Interviewer: How does a nanobody grip a patch where small hydrophobic side chains and exposed backbone lie beside charged arginines? That is the problem posed by our target, a tetratricopeptide repeat-containing protein from Geodermatophilaceae.

The target sequence is: MTHPFEIDLHSEFLQADLFLSMGQPIEAARVLQRVVAAEPRNEAALELLARSYFGSAQLGRAEETLLRLVELAPANGWARRALARTLERQSRTEEAVPHHRVADALGAD

The starting nanobody is: QLQLVESGGGLVQAGGSMRLSCAASRNIDNLFMGWHRQAPGKQRELVAKIFGSDTDYADSVKGRFTISRDNTKNTVYLQMNSLKVEDTAVYYCAAVDDSENTAYWGQGTQVTVSS

The two are predicted to dock like this:
Amino acid sequence: MTHPFEIDLHSEFLQADLFLSMGQPIEAARVLQRVVAAEPRNEAALELLARSYFGSAQLGRAEETLLRLVELAPANGWARRALARTLERQSRTEEAVPHHRVADALGAD
Amino acid sequence: QLQLVESGGGLVQAGGSMRLSCAASRNIDNLFMGWHRQAPGKQRELVAKIFGSDTDYADSVKGRFTISRDNTKNTVYLQMNSLKVEDTAVYYCAAVDDSENTAYWGQGTQVTVSS
Repeated sequence: MTHPFEIDLHSEFLQADLFLSMGQPIEAARVLQRVVAAEPRNEAALELLARSYFGSAQLGRAEETLLRLVELAPANGWARRALARTLERQSRTEEAVPHHRVADALGAD
Repeated sequence: QLQLVESGGGLVQAGGSMRLSCAASRNIDNLFMGWHRQAPGKQRELVAKIFGSDTDYADSVKGRFTISRDNTKNTVYLQMNSLKVEDTAVYYCAAVDDSENTAYWGQGTQVTVSS
């Protein structure tokens, strides 16, 4: 007997990606909260959730999500750069500087 | 307080090979290590990185360059094969210590590929 929630999580991840491409980051975040609740170490879902919060100007939630992602994947330069940019949008530019420097060394754009 | 010293650069003919070394002043077991390069008038770009057994490369060097590490010597290497004139640059070693939220850079070594 298959577990229906495992099938739903893959489909929900793809739906959230579609919501983002259509400029609907709030809906994407709502779907991704369910995915991350079921798979809290899913790096792809955490990344997409952070992009959804950032795109909907939920900067505190974006920051919290990116801190989790950086802890789980310290080599992820994208996550480190995104954290720096999230801090900058909150007018916390001095706090962003060390994260930009780490992102640079990790080769992030 | 991590010092990185690059060596092995110099002049090489196109199609040739060269190995760069990056000696670290302390243990590198848990550090992210990488090689970057900067050609005149261009932005610094990542060439290769290594963390544990995971490696990654810029598309422009895949299949030609290999990053490796020897933790007993606290040293990271960049083996460069099939060199092209466009590989001419200053090559920098970089390290990231995530526990200190800190990045370190070497002073660089020049690689010049002549045609």

Designer: Every structure and every effect on binding here comes from computation, with no experiment behind it. Numbering runs sequentially along each chain, without an antibody scheme. All swaps are in the binder, and each step is built on and compared with the best design so far.

Interviewer: In the binder's CDR3, D98 rests on target P74 and forms a salt bridge with target R80, to which binder N101 hydrogen-bonds. Does D98E/N101G impair binding?

Designer: Yes, predicted binding is impaired. No reliable pose emerges, so I can't say whether the longer acid or the missing amide is responsible.

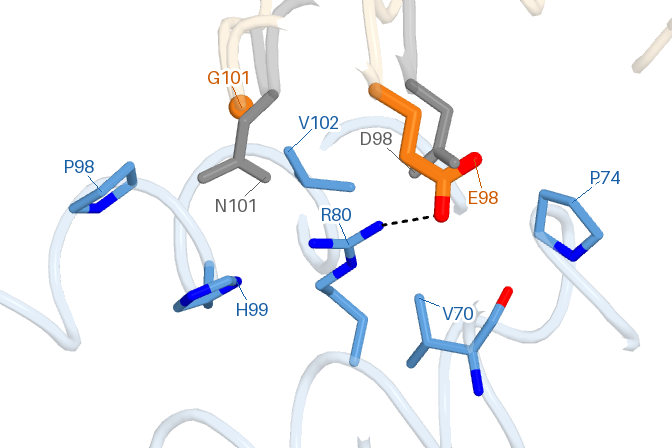
D98E/N101G near target P74, R80 and H99, with old side chains gray, new ones orange and target residues blue. These views use one predicted model apiece and draw its polar contacts as dashes; the text follows the consensus of the predictions, so the two can differ.

Interviewer: Say whether N101G/T102R hurts or helps. It removes the same amide and replaces a threonine that grazes target V102.

Designer: It hurts in the prediction, and the binder's placement is again uncertain. N101G is the common suspect, though neither step isolates it.

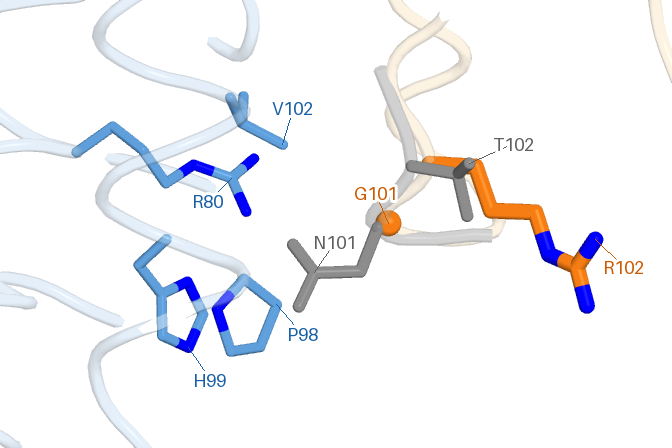
N101G/T102R laid onto the earlier design's pose, near target R80 and V102.

Interviewer: Binder A103, in CDR3, sits against target V102. How is the thermodynamic favourability of binding affected by A103R?

Designer: It is predicted to go down, so the starting design stays. There is no dependable pose, but arginine may be too bulky for this spot.

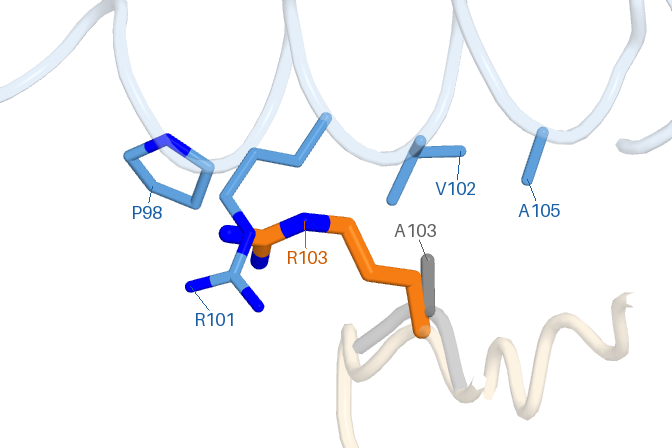
A103R laid onto the earlier design's pose, near target R101, V102 and A105.

Interviewer: In CDR1, F32 lies against target P74, A75 and L106. Does F32L impair binding?

Designer: No, it greatly improves predicted binding and is carried forward. Leucine keeps target A75 and L106, while binder F51 takes up contact with target P74. A smaller hydrophobic side chain probably lets the surfaces settle together better.

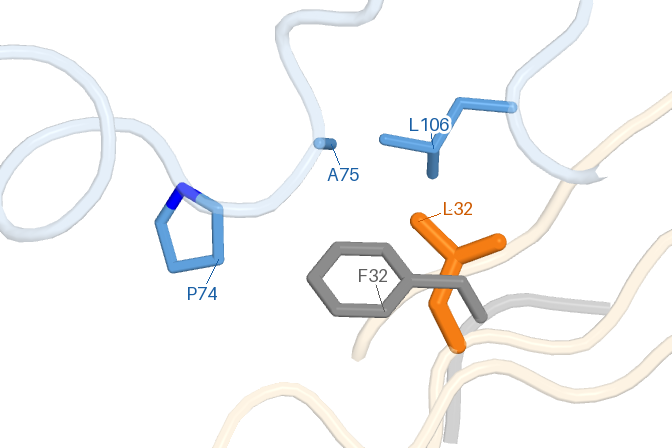
F32L beside target P74, A75 and L106.

Interviewer: Binder N101 now touches target H99 as well as bonding to R80, while binder D97 has no lasting target contact. Does D97S/N101G hurt or help?

Designer: It hurts badly in the model. Serine remains uninvolved, glycine only brushes target P98 and V102, and binder D98 leaves target P74. Losing the asparagine's contacts is a likely cause, though D97 might also support the loop.

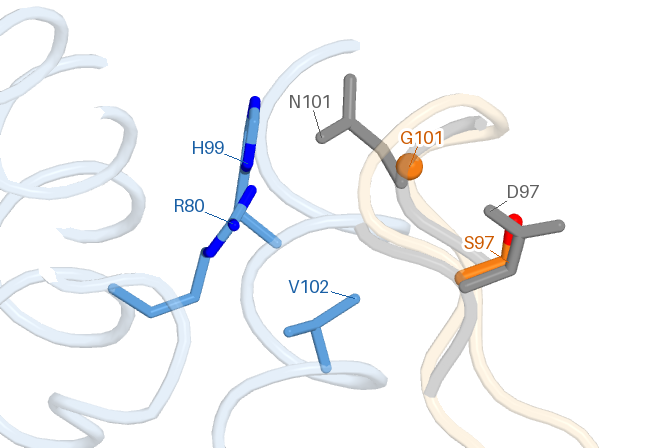
D97S/N101G with target R80, H99 and V102.

Interviewer: What happens to the favourability of binding with D98V/N101Y? Both old residues are polar partners of target R80.

Designer: Computed favourability drops sharply. Valine keeps target P74 and tyrosine lies against target R80 and H99, but the salt bridge and hydrogen bond vanish. Packing alone seems a poor substitute for a polar partner to that arginine.

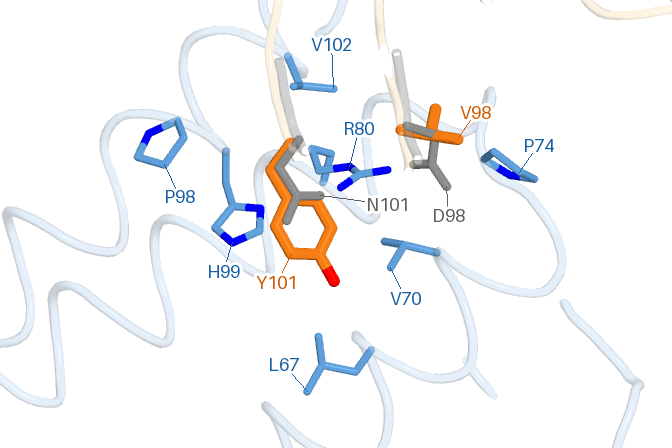
D98V/N101Y near target P74, R80 and H99.

Interviewer: Does D98A/T102E impair binding? It replaces the aspartate that meets target P74 and R80, and the threonine skimming target V102.

Designer: No, predicted binding improves, and both swaps join the best design so far. A98 hydrogen-bonds to target R80 through its backbone, while E102 hardly reaches target V102. The salt bridge appears dispensable here. Glutamate may suit the nearby arginines, but neither swap can take the credit alone.

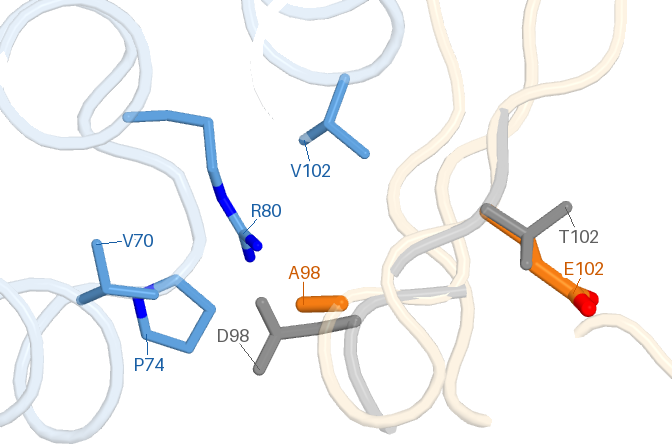
D98A/T102E with target P74, R80 and V102.

Interviewer: Binder L32 contacts target A75 and L106, and binder A103 now meets target R101 and V102. Say whether L32P/A103G hurts or helps.

Designer: It hurts predicted binding severely, leaving no trustworthy pose. Proline could distort CDR1, and glycine removes a methyl group that lay against the target.

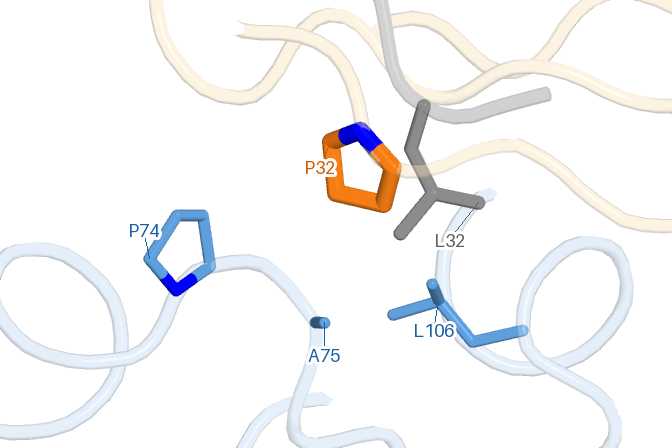
L32P beside target P74, A75 and L106.

Interviewer: With that alanine against target R101 and V102, how does A103R affect favourability in this background?

Designer: It falls steeply in the prediction. Arginine reaches target R101, V102 and A105, but brings its positive charge close to that of R101. Repulsion plausibly outweighs the added contact.

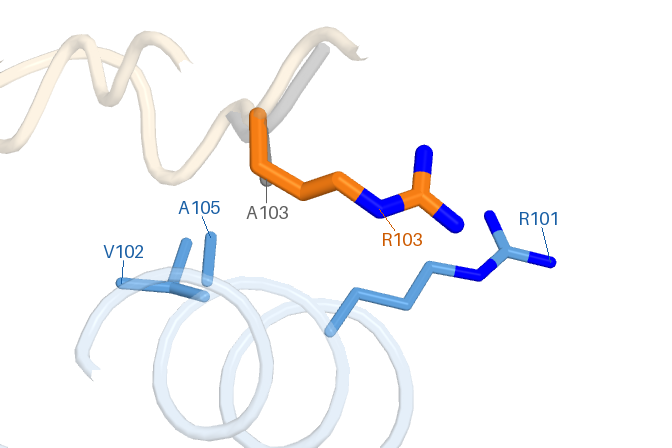
A103R beside target R101, V102 and A105.

Interviewer: Does L32F/N101G impair binding? The leucine touches target A75 and L106, and the asparagine engages target R80 and H99.

Designer: Yes, modelled binding is greatly impaired. Phenylalanine retains only target L106, and glycine just skims target R80 and V102. Binder K49 loses its hydrogen bonds to the target backbone, and binder F51 leaves target P74. New contacts, from binder A98 to target P74 and binder W105 to target D104, don't compensate. The ring may shift the interface, consistent with the earlier preference for leucine.

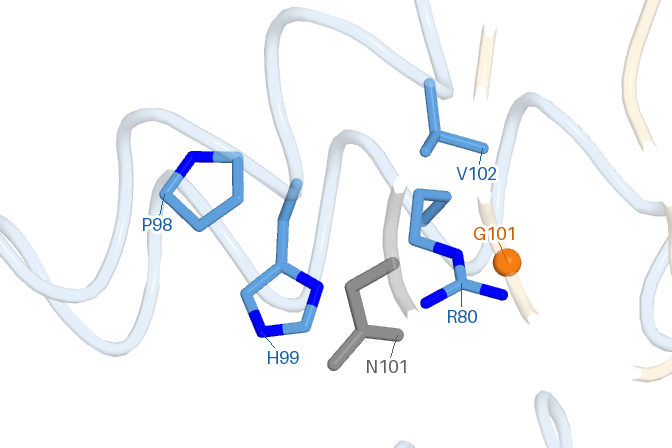
N101G near target R80, H99 and V102.

Interviewer: Does N101D alone hurt or help, given the asparagine's hydrogen bond to target R80 and contact with H99?

Designer: Neither, as predicted binding is about the same, so asparagine stays. Aspartate forms a salt bridge with target R80 and still touches H99. Apparently a short polar partner serves, charged or not.

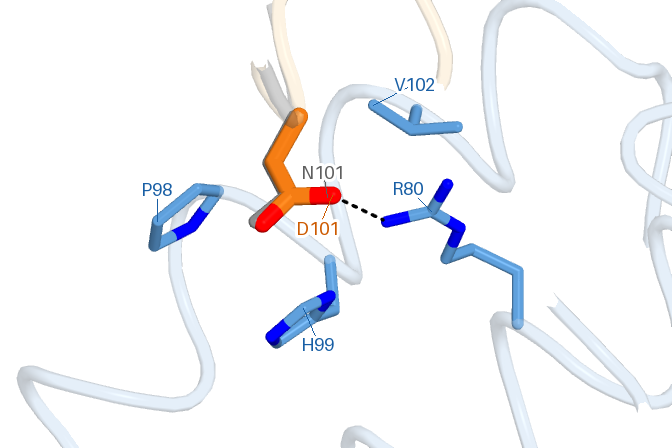
N101D near target R80 and H99.

Interviewer: Target R80 is held by the backbone of binder A98 and by binder N101. How does favourability respond to A98D/N101G?

Designer: It is predicted to go far down. Aspartate regains target P74 and the salt bridge to R80, while glycine merely grazes target P98 and V102. That bridge seemingly cannot replace what the asparagine provides.

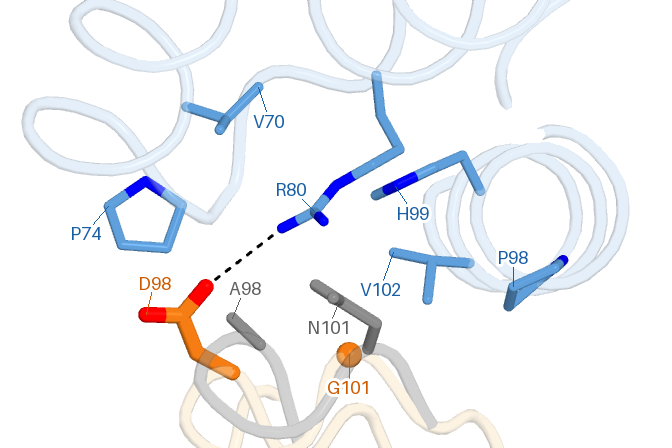
A98D/N101G with target P74, R80, P98 and V102.

Interviewer: In CDR2, K49 hydrogen-bonds to the backbone of target A75 and L106. Does K49F/A103Y, which also replaces the alanine against target R101 and V102, impair binding?

Designer: Yes, predicted binding is much weaker, with no reliable placement. Phenylalanine cannot make lysine's hydrogen bonds, and tyrosine may crowd the target helix. Either could be responsible.

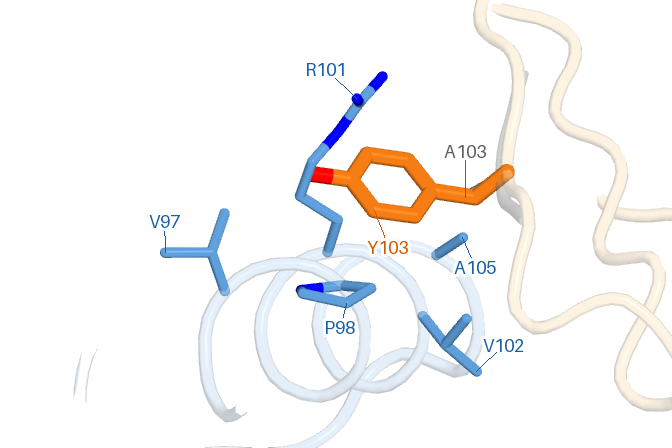
A103Y laid onto the earlier design's pose, near target R101, V102 and A105.

Interviewer: Say whether K49A/A103W hurts or helps, with those same backbone bonds and helix contacts at stake.

Designer: It hurts heavily in the prediction, and the pose is again unresolved. Alanine also lacks lysine's amino group, and tryptophan is bulkier still, so the same explanations remain entangled.

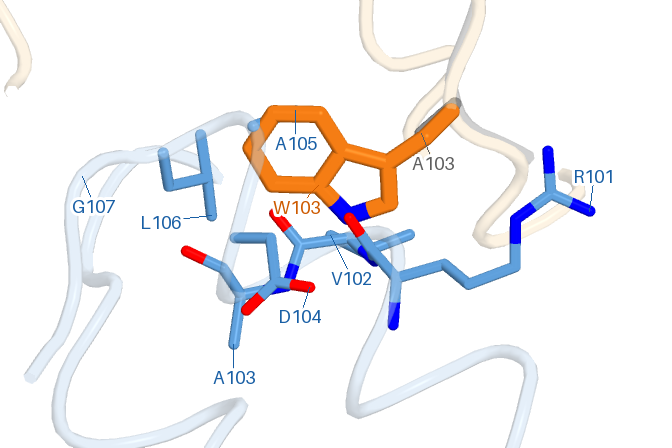
A103W near target R101, V102, D104 and A105.

Interviewer: Binder L32 rests on target A75 and L106, while S53 in CDR2 has no consistent target contact. How is favourability affected by L32I/S53G?

Designer: Computed favourability goes up, making this the best design so far. Isoleucine touches target P74 as well as A75 and L106, and binder F51 gains target A75. Isoleucine's branching may fit better, although glycine, still without steady contact, could help by relaxing CDR2.

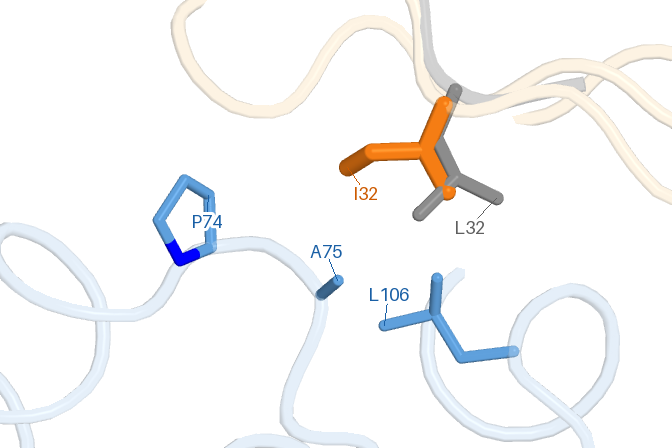
L32I beside target P74, A75 and L106.

Interviewer: Does I32L/N101F impair binding? It changes that isoleucine on target P74, A75 and L106, and the asparagine at target R80 and H99.

Designer: Yes, predicted binding suffers greatly, and no pose is dependable. Leucine was accommodated earlier, so I suspect the phenylalanine, whose ring cannot replace the hydrogen bond to target R80. Both swaps may contribute.

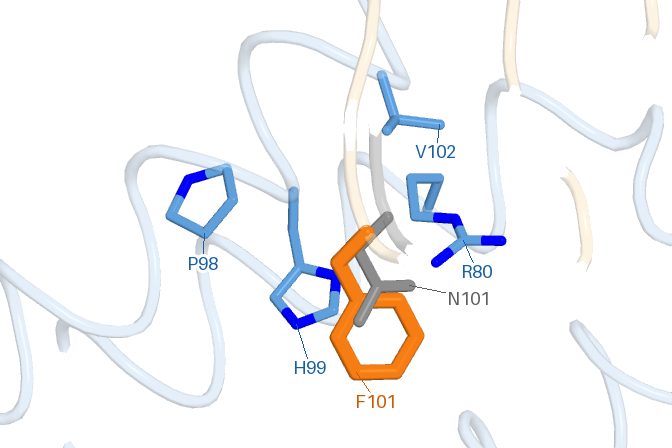
N101F near target R80, H99 and V102.

Interviewer: F51 in CDR2 lies against target P74 and A75. Does F51M hurt or help?

Designer: Neither. Predicted binding is about level, and phenylalanine stays. Methionine touches the same residues, suggesting that hydrophobic contact matters more here than an aromatic ring.

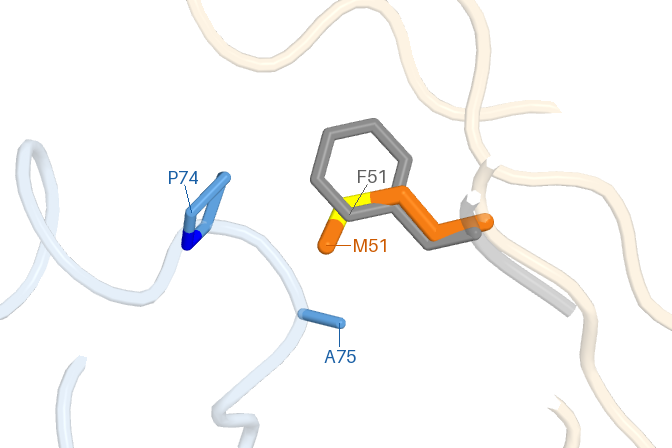
F51M beside target P74 and A75.

Interviewer: Which design ranks best overall?

Designer: The one carrying F32I/S53G/D98A/T102E relative to the start. Its predicted binding is far better than the starting design's, and its interface is modelled with confidence.

Its sequence is: QLQLVESGGGLVQAGGSMRLSCAASRNIDNLIMGWHRQAPGKQRELVAKIFGGDTDYADSVKGRFTISRDNTKNTVYLQMNSLKVEDTAVYYCAAVDASENEAYWGQGTQVTVSS

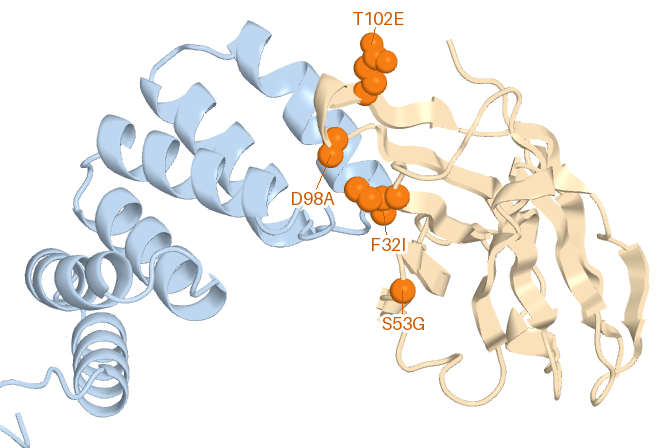
The whole final complex, with the target pale blue, the binder pale orange and side chains that differ from the start as orange spheres.

Interviewer: What does this target want from a binder?

Designer: The predictions favor a medium aliphatic side chain at binder position 32, isoleucine or leucine, against the target patch of P74, A75 and L106, with phenylalanine or methionine alongside at binder position 51. For target R80, they favor a short polar partner at binder position 101, asparagine or aspartate, while binder position 98 can contribute through its backbone.

They also favor keeping binder A103 small against target V102, and keeping binder K49 for its bonds to the target backbone, though that lysine never changes alone. The rest of the interface goes unvaried: binder V96 lies on target V102, A105 and L106, framework H36 and W105 meet target A105, with the histidine bonding to its backbone, and framework L46 touches target G107.

The predictions disfavor phenylalanine at binder position 32 and arginine at 103, beside target R101. Designs with proline at binder position 32, or with glycine or an aromatic ring at 101 or 103, also fare poorly, although that evidence comes only from paired swaps.